The surface this antibody covers is mostly helical, with glutamates at its centre, hydrophobic side chains nearby, and loops and a bit of strand around the rim. It belongs to the response regulator protein GraR from Malaciobacter molluscorum. Every structure and binding effect described here is computed, and none has been measured.

Target sequence: MLEVNGLFLYLNQNIAEYKENTIELSKKEFQLLYSLLKSADKIVSRETLLEVLWSDVDFVDDNTLSVNMTRVRKRLEDLGISEVIETKRGQGYKIAVRW

Starting antibody Fv: VH: QVQLVQSGAEVKKPGSSVKVSCKASGGSLDESSVSWVRQAPGQGLEWMGWILVVLGNTNYAQKFQGRVIITADESSNTAYMELNSLKSEDTAVYYCAKRTYYHIETDGKTTTKLAEIWGQGTMVTVSS VL: DIVLTQTPLSLPVSLGDQASISCRSSQSLLSSNGDNYLHWYLQKPGQSPKLLIYKASNRISGVPDRFSGSGSGTDFTLKISRVEAEDLGVYFCSQFVHKGRMTFGAGTKLELK

Computed backbone of the complex, before any changes:
Amino acid sequence: MLEVNGLFLYLNQNIAEYKENTIELSKKEFQLLYSLLKSADKIVSRETLLEVLWSDVDFVDDNTLSVNMTRVRKRLEDLGISEVIETKRGQGYKIAVRW
Amino acid sequence: QVQLVQSGAEVKKPGSSVKVSCKASGGSLDESSVSWVRQAPGQGLEWMGWILVVLGNTNYAQKFQGRVIITADESSNTAYMELNSLKSEDTAVYYCAKRTYYHIETDGKTTTKLAEIWGQGTMVTVSS
Amino acid sequence: DIVLTQTPLSLPVSLGDQASISCRSSQSLLSSNGDNYLHWYLQKPGQSPKLLIYKASNRISGVPDRFSGSGSGTDFTLKISRVEAEDLGVYFCSQFVHKGRMTFGAGTKLELK
């Protein structure tokens, strides 16, 4: 279980919780969010996030990361958390703790 | 100053299994990926698979799919590679390698860097 | 899986020579953000491989500036401006992260004439 400012991630259940609301994430969405949140307010490299996506596939391209990150943003919006994932062009992504 | 120390050489019979350990000191494995690479005598490098330690995600080279199991134990700061159904062709030196991406911030600019450390290698000999 | 083809497989040199090693990839290693995910390793006799160059041209800390990497897409080159005795060994190109499972070229043995 990882907790940052009232956002809870339950690792083996792929569940995120905020203010008594819970959602189930896809494995990839959860793992991307977990990686960002573990390093909250710091850039997580593009390479690290691509490695998260490699686990079950032979091929992952740049569009795959962008699409999944869009889904993560939407899942956070479903929990009432918006505009917290910043794209750091050429470097990676950062989740800013402002919820 | 991170070091990877691998378990000692092993002599195995065909059909058996081997489990090689790779212990990190001077740093944590939990922010890194660990690859296993082997090298048969006089041959090139052959990637076997990899684990992203914090999440436990693995990916295996197709040649080893179904025979190799890569694990990590965060509490002991150790990664493992188990190779099953050994054949004489599996005689090789087995290496672990740790990759860590990190960021350096200078004058408001952030640069991603890579650090990579290899273990000393473990000789596994498979013979009757 | 991505195939990496190295040429030459053996490169005899005299100390002080320039050396050039080629690596060709079966698929482009250029990402949309402009990075080329092709890397270079040296394995000296009796030692573990050691990463020299990351993302085509970025020298790892401690690697002498006589080593330089270049190339983009499918064609990559490692150059050594003046070969020293400590540079002898086998050089491998490798790819990882961006294009699936990690793979290695067959290696180029840099050896004295």
């Amino acid at each position: 279980m990882l907790e940052v400012n009232g956002l809870f991630l339950y690792l083996n259940q792929n569940i995120a919780e905020y203010k008594e609301n819970t959602i189930e994430l896809s494995k990839k969405e959860f793992q991307l969010l977990y990686s960002l949140l573990k390093s909250a307010d710091k850039i997580v490299s593009r390479e690290t996030l691509l490695e998260v996506l490699w686990s079950d596939v032979d091929f992952v391209d740049d569009n795959t990361l962008s699409v999944n990150m869009t889904r993560v943003r939407k899942r956070l919006e479903d929990l009432g958390i918006s505009e917290v994932i910043e794209t750091k062009r050429g470097q990676g992504y950062k989740i800013a703790v402002r919820w | 100053q991170v070091q990877l120390v691998q378990s000692g050489a092993e002599v195995k019979k065909p059909g058996s299994s081997v489990k090689v350990s790779c212990k990190a000191s001077g740093g944590s494995l939990d922010e890194s990926s660990v690859s296993w690479v082997r090298q048969a005598p006089g041959q090139g490098l052959e990637w076997m698979g990899w684990i992203l330690v914090v999440l436990g995600n693995t990916n295996y080279a197709q040649k080893f799919q179904g025979r190799v199991i890569i694990t990590a134990d965060e509490s002991s700061n150790t990664a493992y590679m188990e190779l099953n159904s050994l054949k004489s062709e599996d005689t090789a030196v087995y290496y672990c390698a740790k990759r860590t991406y990190y960021h350096i911030e200078t004058d408001g600019k952030t640069t991603t860097k890579l650090a990579e450390i290899w273990g000393q290698g473990t000789m596994v000999t498979v013979s009757s | 899986d991505i195939v990496l083809t190295q040429t030459p497989l053996s490169l005899p040199v005299s100390l002080g020579d320039q050396a050039s090693i080629s690596c060709r990839s079966s698929q482009s290693l250029l990402s949309s953000n402009g990075d080329n995910y092709l890397h270079w390793y040296l394995q000296k006799p009796g030692q573990s491989p050691k990463l020299l160059i990351y993302k085509a041209s970025n020298r790892i800390s401690g690697v002498p500036d006589r080593f330089s990497g270049s190339g983009s897409g499918t064609d990559f080159t490692l150059k050594i401006s003046r070969v020293e005795a400590e540079d002898l060994g086998v050089y491998f190109c490798s790819q990882f992260v961006h294009k699936g499972r990690m793979t290695f070229g067959a290696g180029t043995k840099l050896e004295l004439k």

Numbering runs sequentially along each chain shown, not by an antibody scheme. Antibody residues are labelled heavy-chain or light-chain, and all others are the target's. Each design is built on the baseline, the best design so far, and compared with it.

The first design changes heavy-chain asparagine 57 to serine. The asparagine, in CDR-H2, hydrogen-bonds to Gln31 and rests against Ser55. Computed binding goes down. Serine only grazes Gln31, probably for lack of reach, and light-chain Arg101 loses its salt bridge to Asp58.

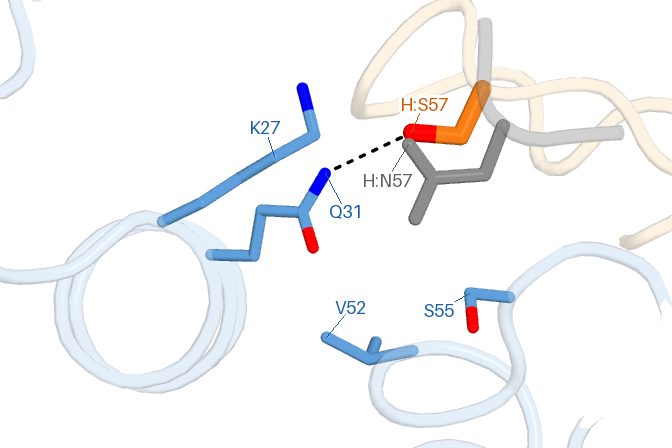
Heavy-chain asparagine 57 to serine near Gln31 and Ser55, with the old side chain gray, the new one orange and target residues blue. Throughout, dashed lines are the polar contacts of just the one model drawn; a bond that most other predictions lack is treated as absent in the text.

In CDR-L3, light-chain valine 97 to isoleucine is paired with light-chain glycine 100 to arginine. The valine lies against Glu47 and Leu50, and the glycine skims Trp54. This design is far less likely to bind, by the model, which finds no reliable placement for it. Added bulk may crowd the loop, though either substitution could be responsible.

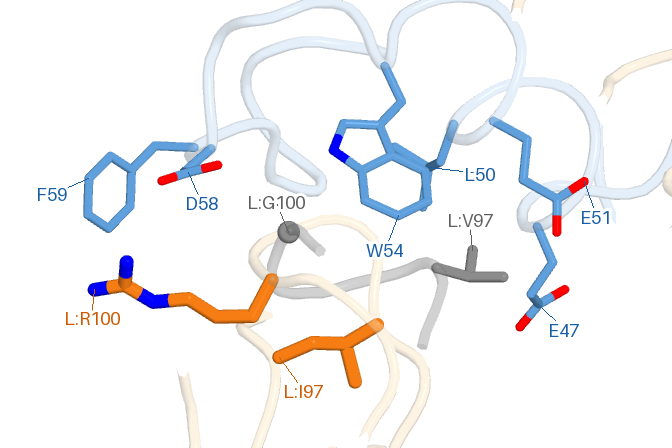
Light-chain valine 97 to isoleucine and glycine 100 to arginine, with Glu47, Leu50 and Trp54.

Next comes heavy-chain tyrosine 101 to leucine, replacing a CDR-H3 ring that sits against Ser45 and Glu47. Predicted affinity is lower. Leucine keeps only Ser45, the antibody shifts, and contacts with Gln31 and Gln91 disappear. The broad ring may help seat the whole antibody.

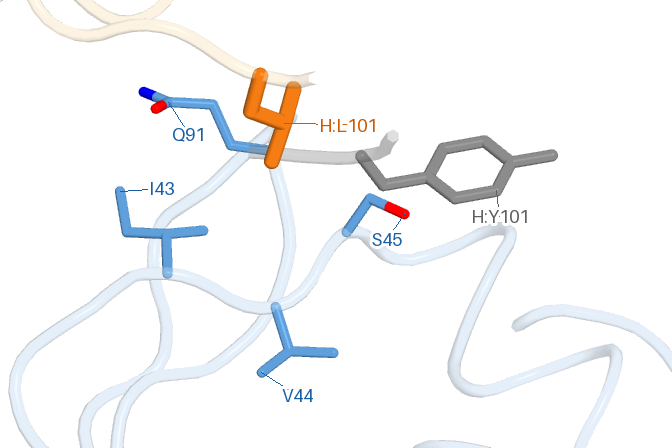
Heavy-chain tyrosine 101 to leucine near Ser45, with the old binder laid onto the new pose.

Light-chain asparagine 33 to lysine arrives with light-chain lysine 55 to asparagine. The original asparagine touches Arg46, and the original lysine forms a salt bridge with Glu47. The modelled interface deteriorates badly, leaving no trustworthy pose. Both substitutions look electrostatically unfavorable, since one puts positive charge beside an arginine and the other takes it from a glutamate.

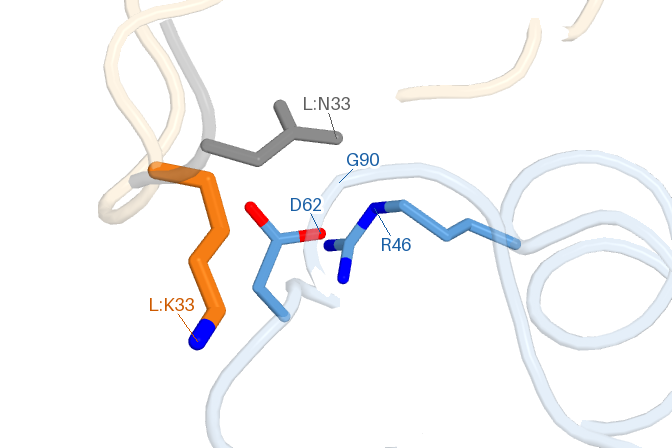
Light-chain asparagine 33 to lysine, with Arg46 and Asp62.

Heavy-chain leucine 55 to asparagine alters a CDR-H2 residue nestled among Gln31, Tyr34 and Val52. It is predicted to diminish binding sharply, and the antibody has no dependable placement. A polar amide is probably a poor match for the aromatic and aliphatic surface here.

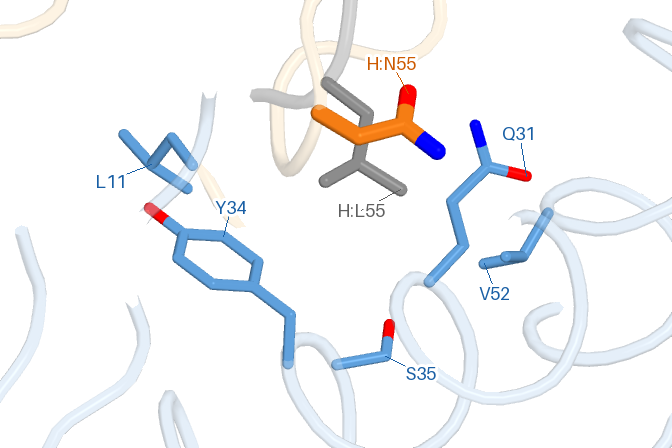
Heavy-chain leucine 55 to asparagine, with Gln31, Tyr34 and Val52.

Another design combines heavy-chain tryptophan 50 to lysine with light-chain glycine 100 to valine. The tryptophan leans on Glu51, while the glycine hardly meets Trp54. Computed binding holds about steady. Lysine forms a salt bridge with Glu51 and valine contacts Trp54, but light-chain Arg101 lets go of Asp58, so gains and losses may cancel.

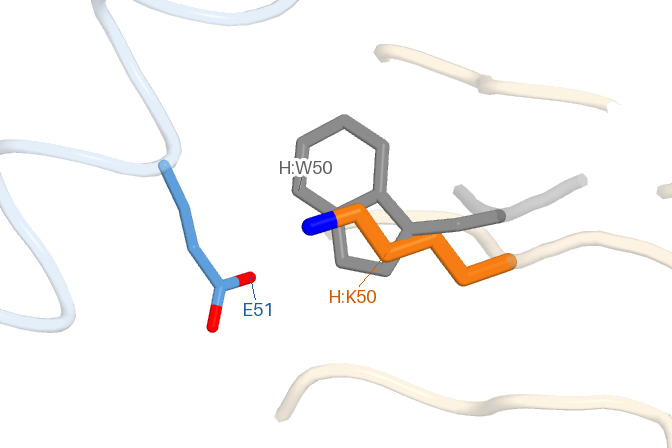
Heavy-chain tryptophan 50 to lysine, with Glu51.

Heavy-chain tyrosine 101 to serine removes the ring beside Ser45 and Glu47, while light-chain serine 31 to alanine changes a residue just brushing Asp62. Predicted affinity is much lower, and no convincing pose emerges. Given the leucine result, losing the ring is the likelier cause.

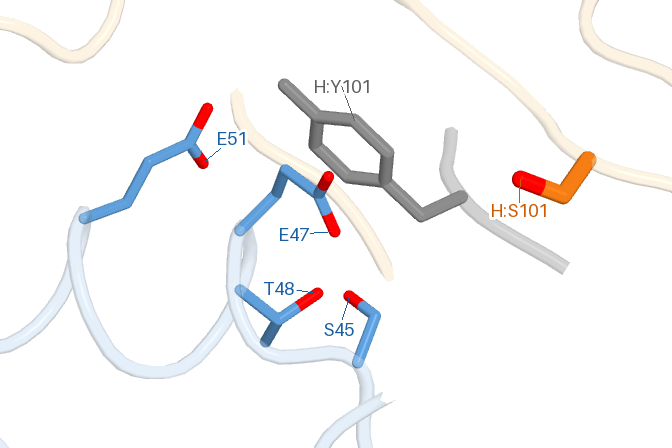
Heavy-chain tyrosine 101 to serine near Ser45 and Glu47, with the variant laid onto the earlier design's pose.

Further along CDR-H3 is heavy-chain histidine 103 to valine. The histidine contacts Ile43 and Ser45 and hydrogen-bonds to the Ile43 backbone. Computed binding goes up greatly, and this design becomes the baseline. Valine keeps both neighbours without the hydrogen bond, heavy-chain Glu105 settles against Ile43, and heavy-chain Thr112 hydrogen-bonds to Gln91. A compact hydrophobic side chain seems to suit Ile43 and let the loop fit more closely.

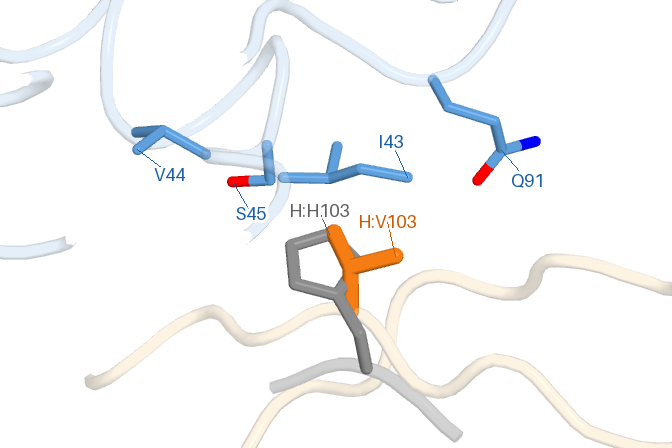
Heavy-chain histidine 103 to valine, with Ile43, Ser45 and Gln91.

On that baseline, heavy-chain asparagine 59 to aspartate joins heavy-chain threonine 112 to isoleucine. The asparagine now only skirts Trp54 through Val57, and the threonine bonds to Gln91. The modelled interface deteriorates markedly. Isoleucine contacts Ser45 instead, aspartate grazes Ser55, and heavy-chain Glu105 leaves Ile43. The lost hydrogen bond could be to blame, as could new negative charge near an acidic stretch.

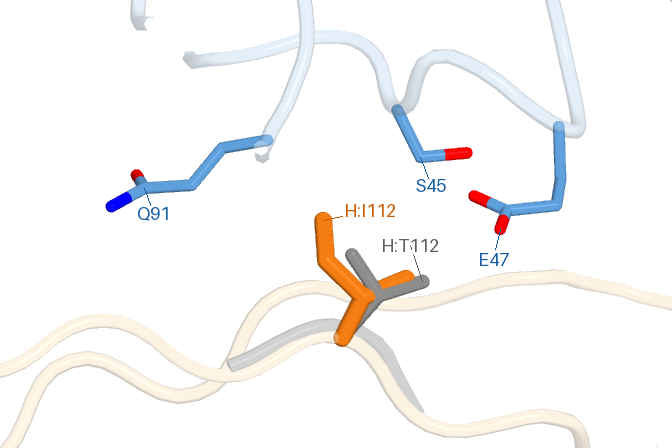
Heavy-chain threonine 112 to isoleucine, with Ser45 and Gln91.

Heavy-chain asparagine 59 to serine changes the same loosely engaged residue, alongside light-chain tyrosine 54 to phenylalanine, at a framework position that hydrogen-bonds to Glu47. Predicted affinity is essentially unchanged. Serine makes faint contact with Trp54, and phenylalanine lies against Glu47, suggesting that the ring can serve without its hydroxyl.

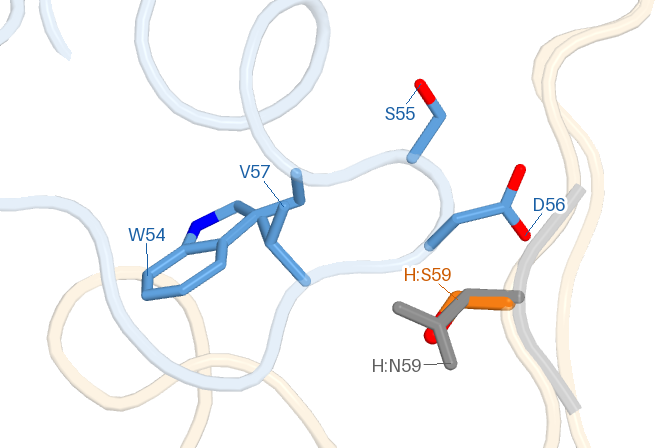
Heavy-chain asparagine 59 to serine, with Trp54 and Ser55.

Heavy-chain valine 54 to leucine lengthens a side chain that scarcely reaches Tyr34. The design is about as likely to bind, by the model. Leucine meets both Tyr34 and Lys38, but extra contact at this edge apparently adds little.

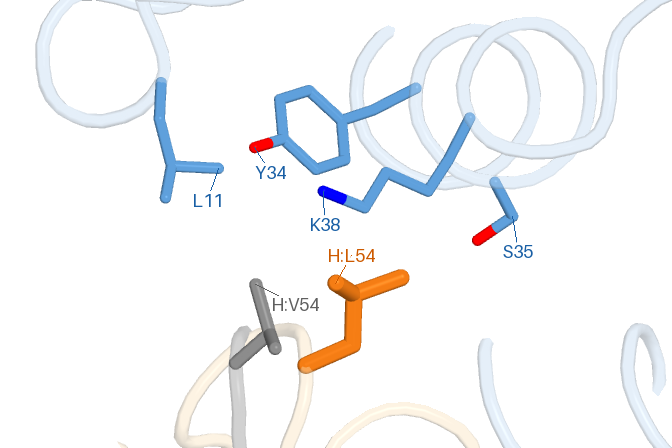
Heavy-chain valine 54 to leucine, with Tyr34 and Lys38.

Heavy-chain tyrosine 101 to alanine is coupled with heavy-chain threonine 111 to tyrosine. In this baseline the ring covers Glu47 and Glu51, and the threonine is just within reach of Gln91. Computed binding goes down steeply. Alanine's backbone hydrogen-bonds to Ser45 and Thr48, while the new tyrosine still only grazes Gln91. Those bonds seem unable to replace the ring, though the two substitutions are not separated.

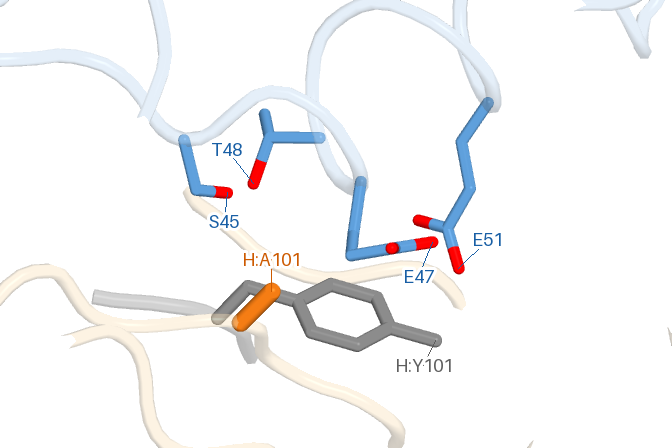
Heavy-chain tyrosine 101 to alanine, with Ser45, Glu47, Thr48 and Glu51.

In CDR-H1, heavy-chain aspartate 30 to histidine replaces a residue in glancing contact with Lys38. Predicted affinity stays level. Histidine rests against Lys38, another rim contact that appears to matter little.

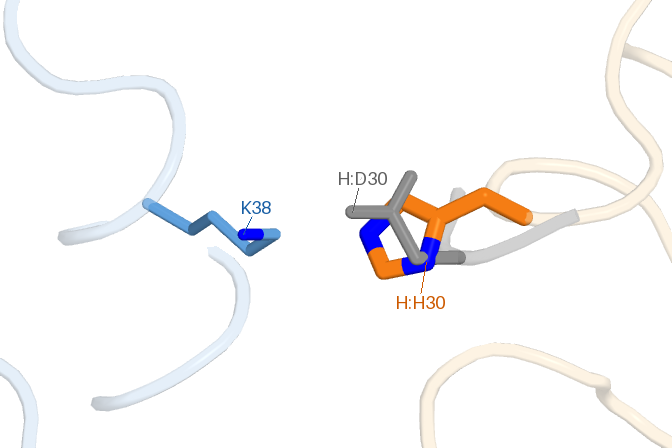
Heavy-chain aspartate 30 to histidine, with Lys38.

Heavy-chain aspartate 30 to serine, again by Lys38, accompanies heavy-chain arginine 99 to glycine, at a CDR-H3 position that forms a salt bridge with Glu51. The pair is predicted to diminish binding severely, and the model cannot place the antibody with confidence. Since the aspartate was replaceable by histidine, suspicion falls on losing the arginine.

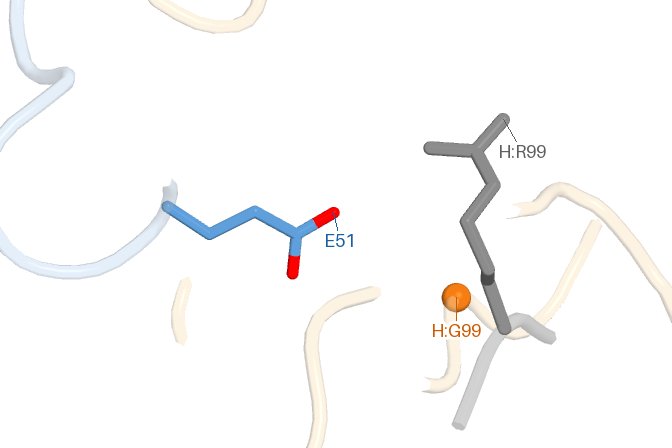
Heavy-chain arginine 99 to glycine near Glu51, with the variant laid onto the earlier design's pose.

Heavy-chain serine 33 to isoleucine changes a CDR-H1 residue that hydrogen-bonds to Glu51. The design is less likely to bind, by the model. Isoleucine presses against the glutamate, probably covering its charge without offering a polar partner.

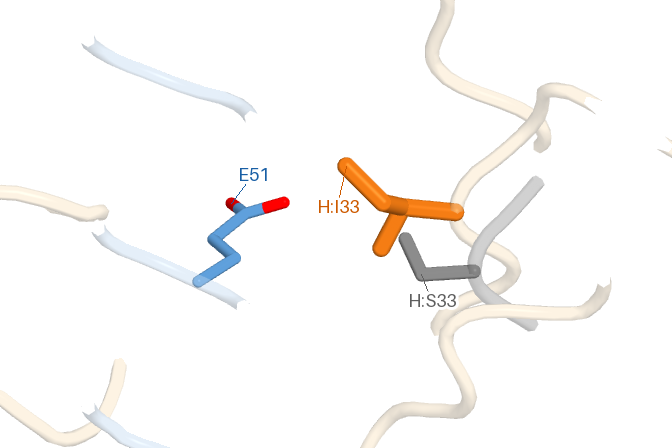
Heavy-chain serine 33 to isoleucine, with Glu51.

Heavy-chain valine 103 to proline is combined with light-chain tyrosine 54 to histidine. The valine contacts Ile43 and Ser45, and the tyrosine bonds to Glu47. Predicted affinity is far lower. Proline touches Ile43 and Gln91, histidine has no lasting target contact, and the contacts of heavy-chain Glu105 and heavy-chain Thr112 vanish. Proline may distort the loop, but the vacancy beside Glu47 could also contribute.

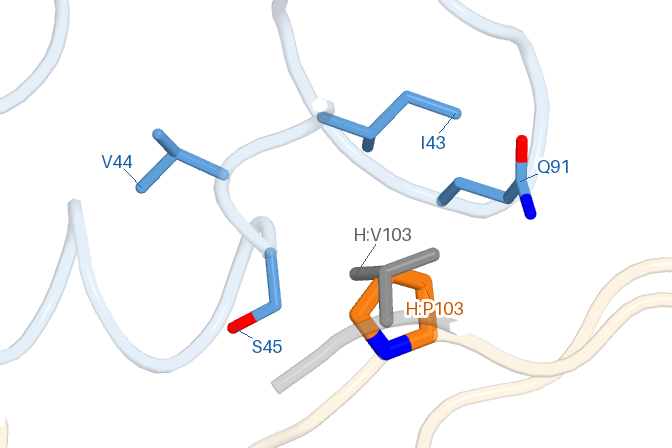
Heavy-chain valine 103 to proline, with Ile43, Ser45 and Gln91.

Heavy-chain aspartate 30 to glycine comes with heavy-chain threonine 110 to tyrosine. The aspartate brushes Lys38, and the threonine sits against Gln91. The modelled interface is about as good as before. Glycine makes no steady contact, while tyrosine reaches Ile43 and Gln91, bonding to the latter through its backbone. Heavy-chain Glu105 leaves Ile43, so one contact may simply replace another.

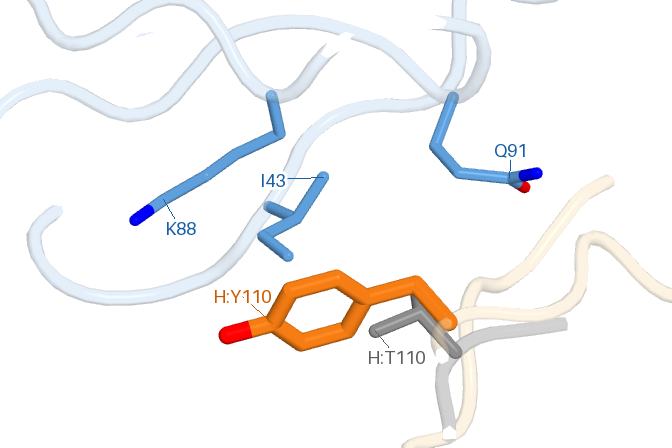
Heavy-chain threonine 110 to tyrosine, with Ile43 and Gln91.

Heavy-chain leucine 55 to phenylalanine is paired with light-chain methionine 102 to arginine. The leucine lies among Gln31, Tyr34 and Val52, and the methionine has no persistent target contact. Together they are predicted to boost binding, and both are kept. Phenylalanine trades Val52 for Leu11, arginine lies against Trp54, and light-chain Gly100 gains a backbone-to-backbone hydrogen bond with Asp58. Broader hydrophobic contact and an arginine against an aromatic ring could each help, and the credit cannot be divided.

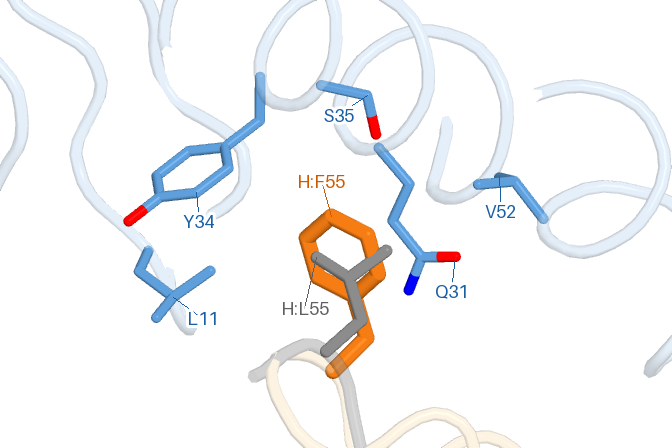
Heavy-chain leucine 55 to phenylalanine, with Leu11, Gln31, Tyr34 and Val52.

This design is the best overall, with a confidently modelled interface and far higher predicted affinity than the start. It carries heavy-chain histidine 103 to valine, heavy-chain leucine 55 to phenylalanine and light-chain methionine 102 to arginine.

Final antibody Fv: VH: QVQLVQSGAEVKKPGSSVKVSCKASGGSLDESSVSWVRQAPGQGLEWMGWILVVFGNTNYAQKFQGRVIITADESSNTAYMELNSLKSEDTAVYYCAKRTYYVIETDGKTTTKLAEIWGQGTMVTVSS VL: DIVLTQTPLSLPVSLGDQASISCRSSQSLLSSNGDNYLHWYLQKPGQSPKLLIYKASNRISGVPDRFSGSGSGTDFTLKISRVEAEDLGVYFCSQFVHKGRRTFGAGTKLELK

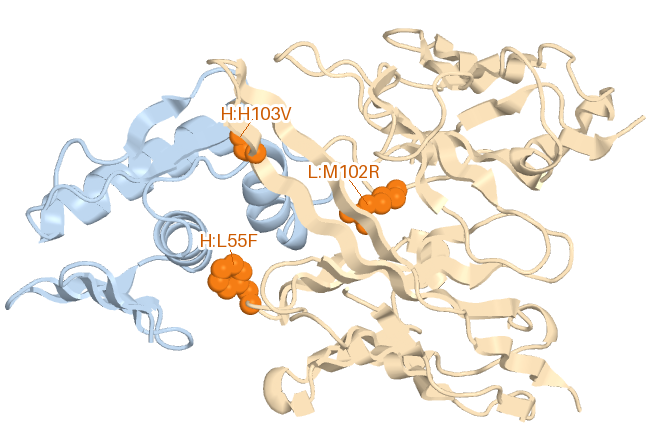
The whole final complex, with the target pale blue, the binder pale orange and side chains that differ from the start as orange spheres.

The predictions favor a binder that meets Glu47 and Glu51 with positive charge, hydrogen-bond donors and a broad ring. Here that means heavy-chain Arg99, light-chain Lys55, a small polar residue at heavy-chain 33 and tyrosine at heavy-chain 101, although the two charges were only changed in paired substitutions. Hydrophobic side chains are favored on either side: valine at heavy-chain 103 against Ile43, and leucine or phenylalanine at heavy-chain 55 against Tyr34. Heavy-chain Asn57 appears to need its reach to Gln31, while heavy-chain Thr112 at Gln91 and light-chain Arg102 at Trp54 are plausible supports.

The predictions argue against shrinking the ring at heavy-chain 101, making heavy-chain 55 polar or making heavy-chain 33 bulky and hydrophobic. Less certainly, they discourage proline at heavy-chain 103, positive charge facing Arg46 and stripping charged partners from the glutamates. Extra contact around Lys38 is tolerated but brings no clear predicted gain by itself.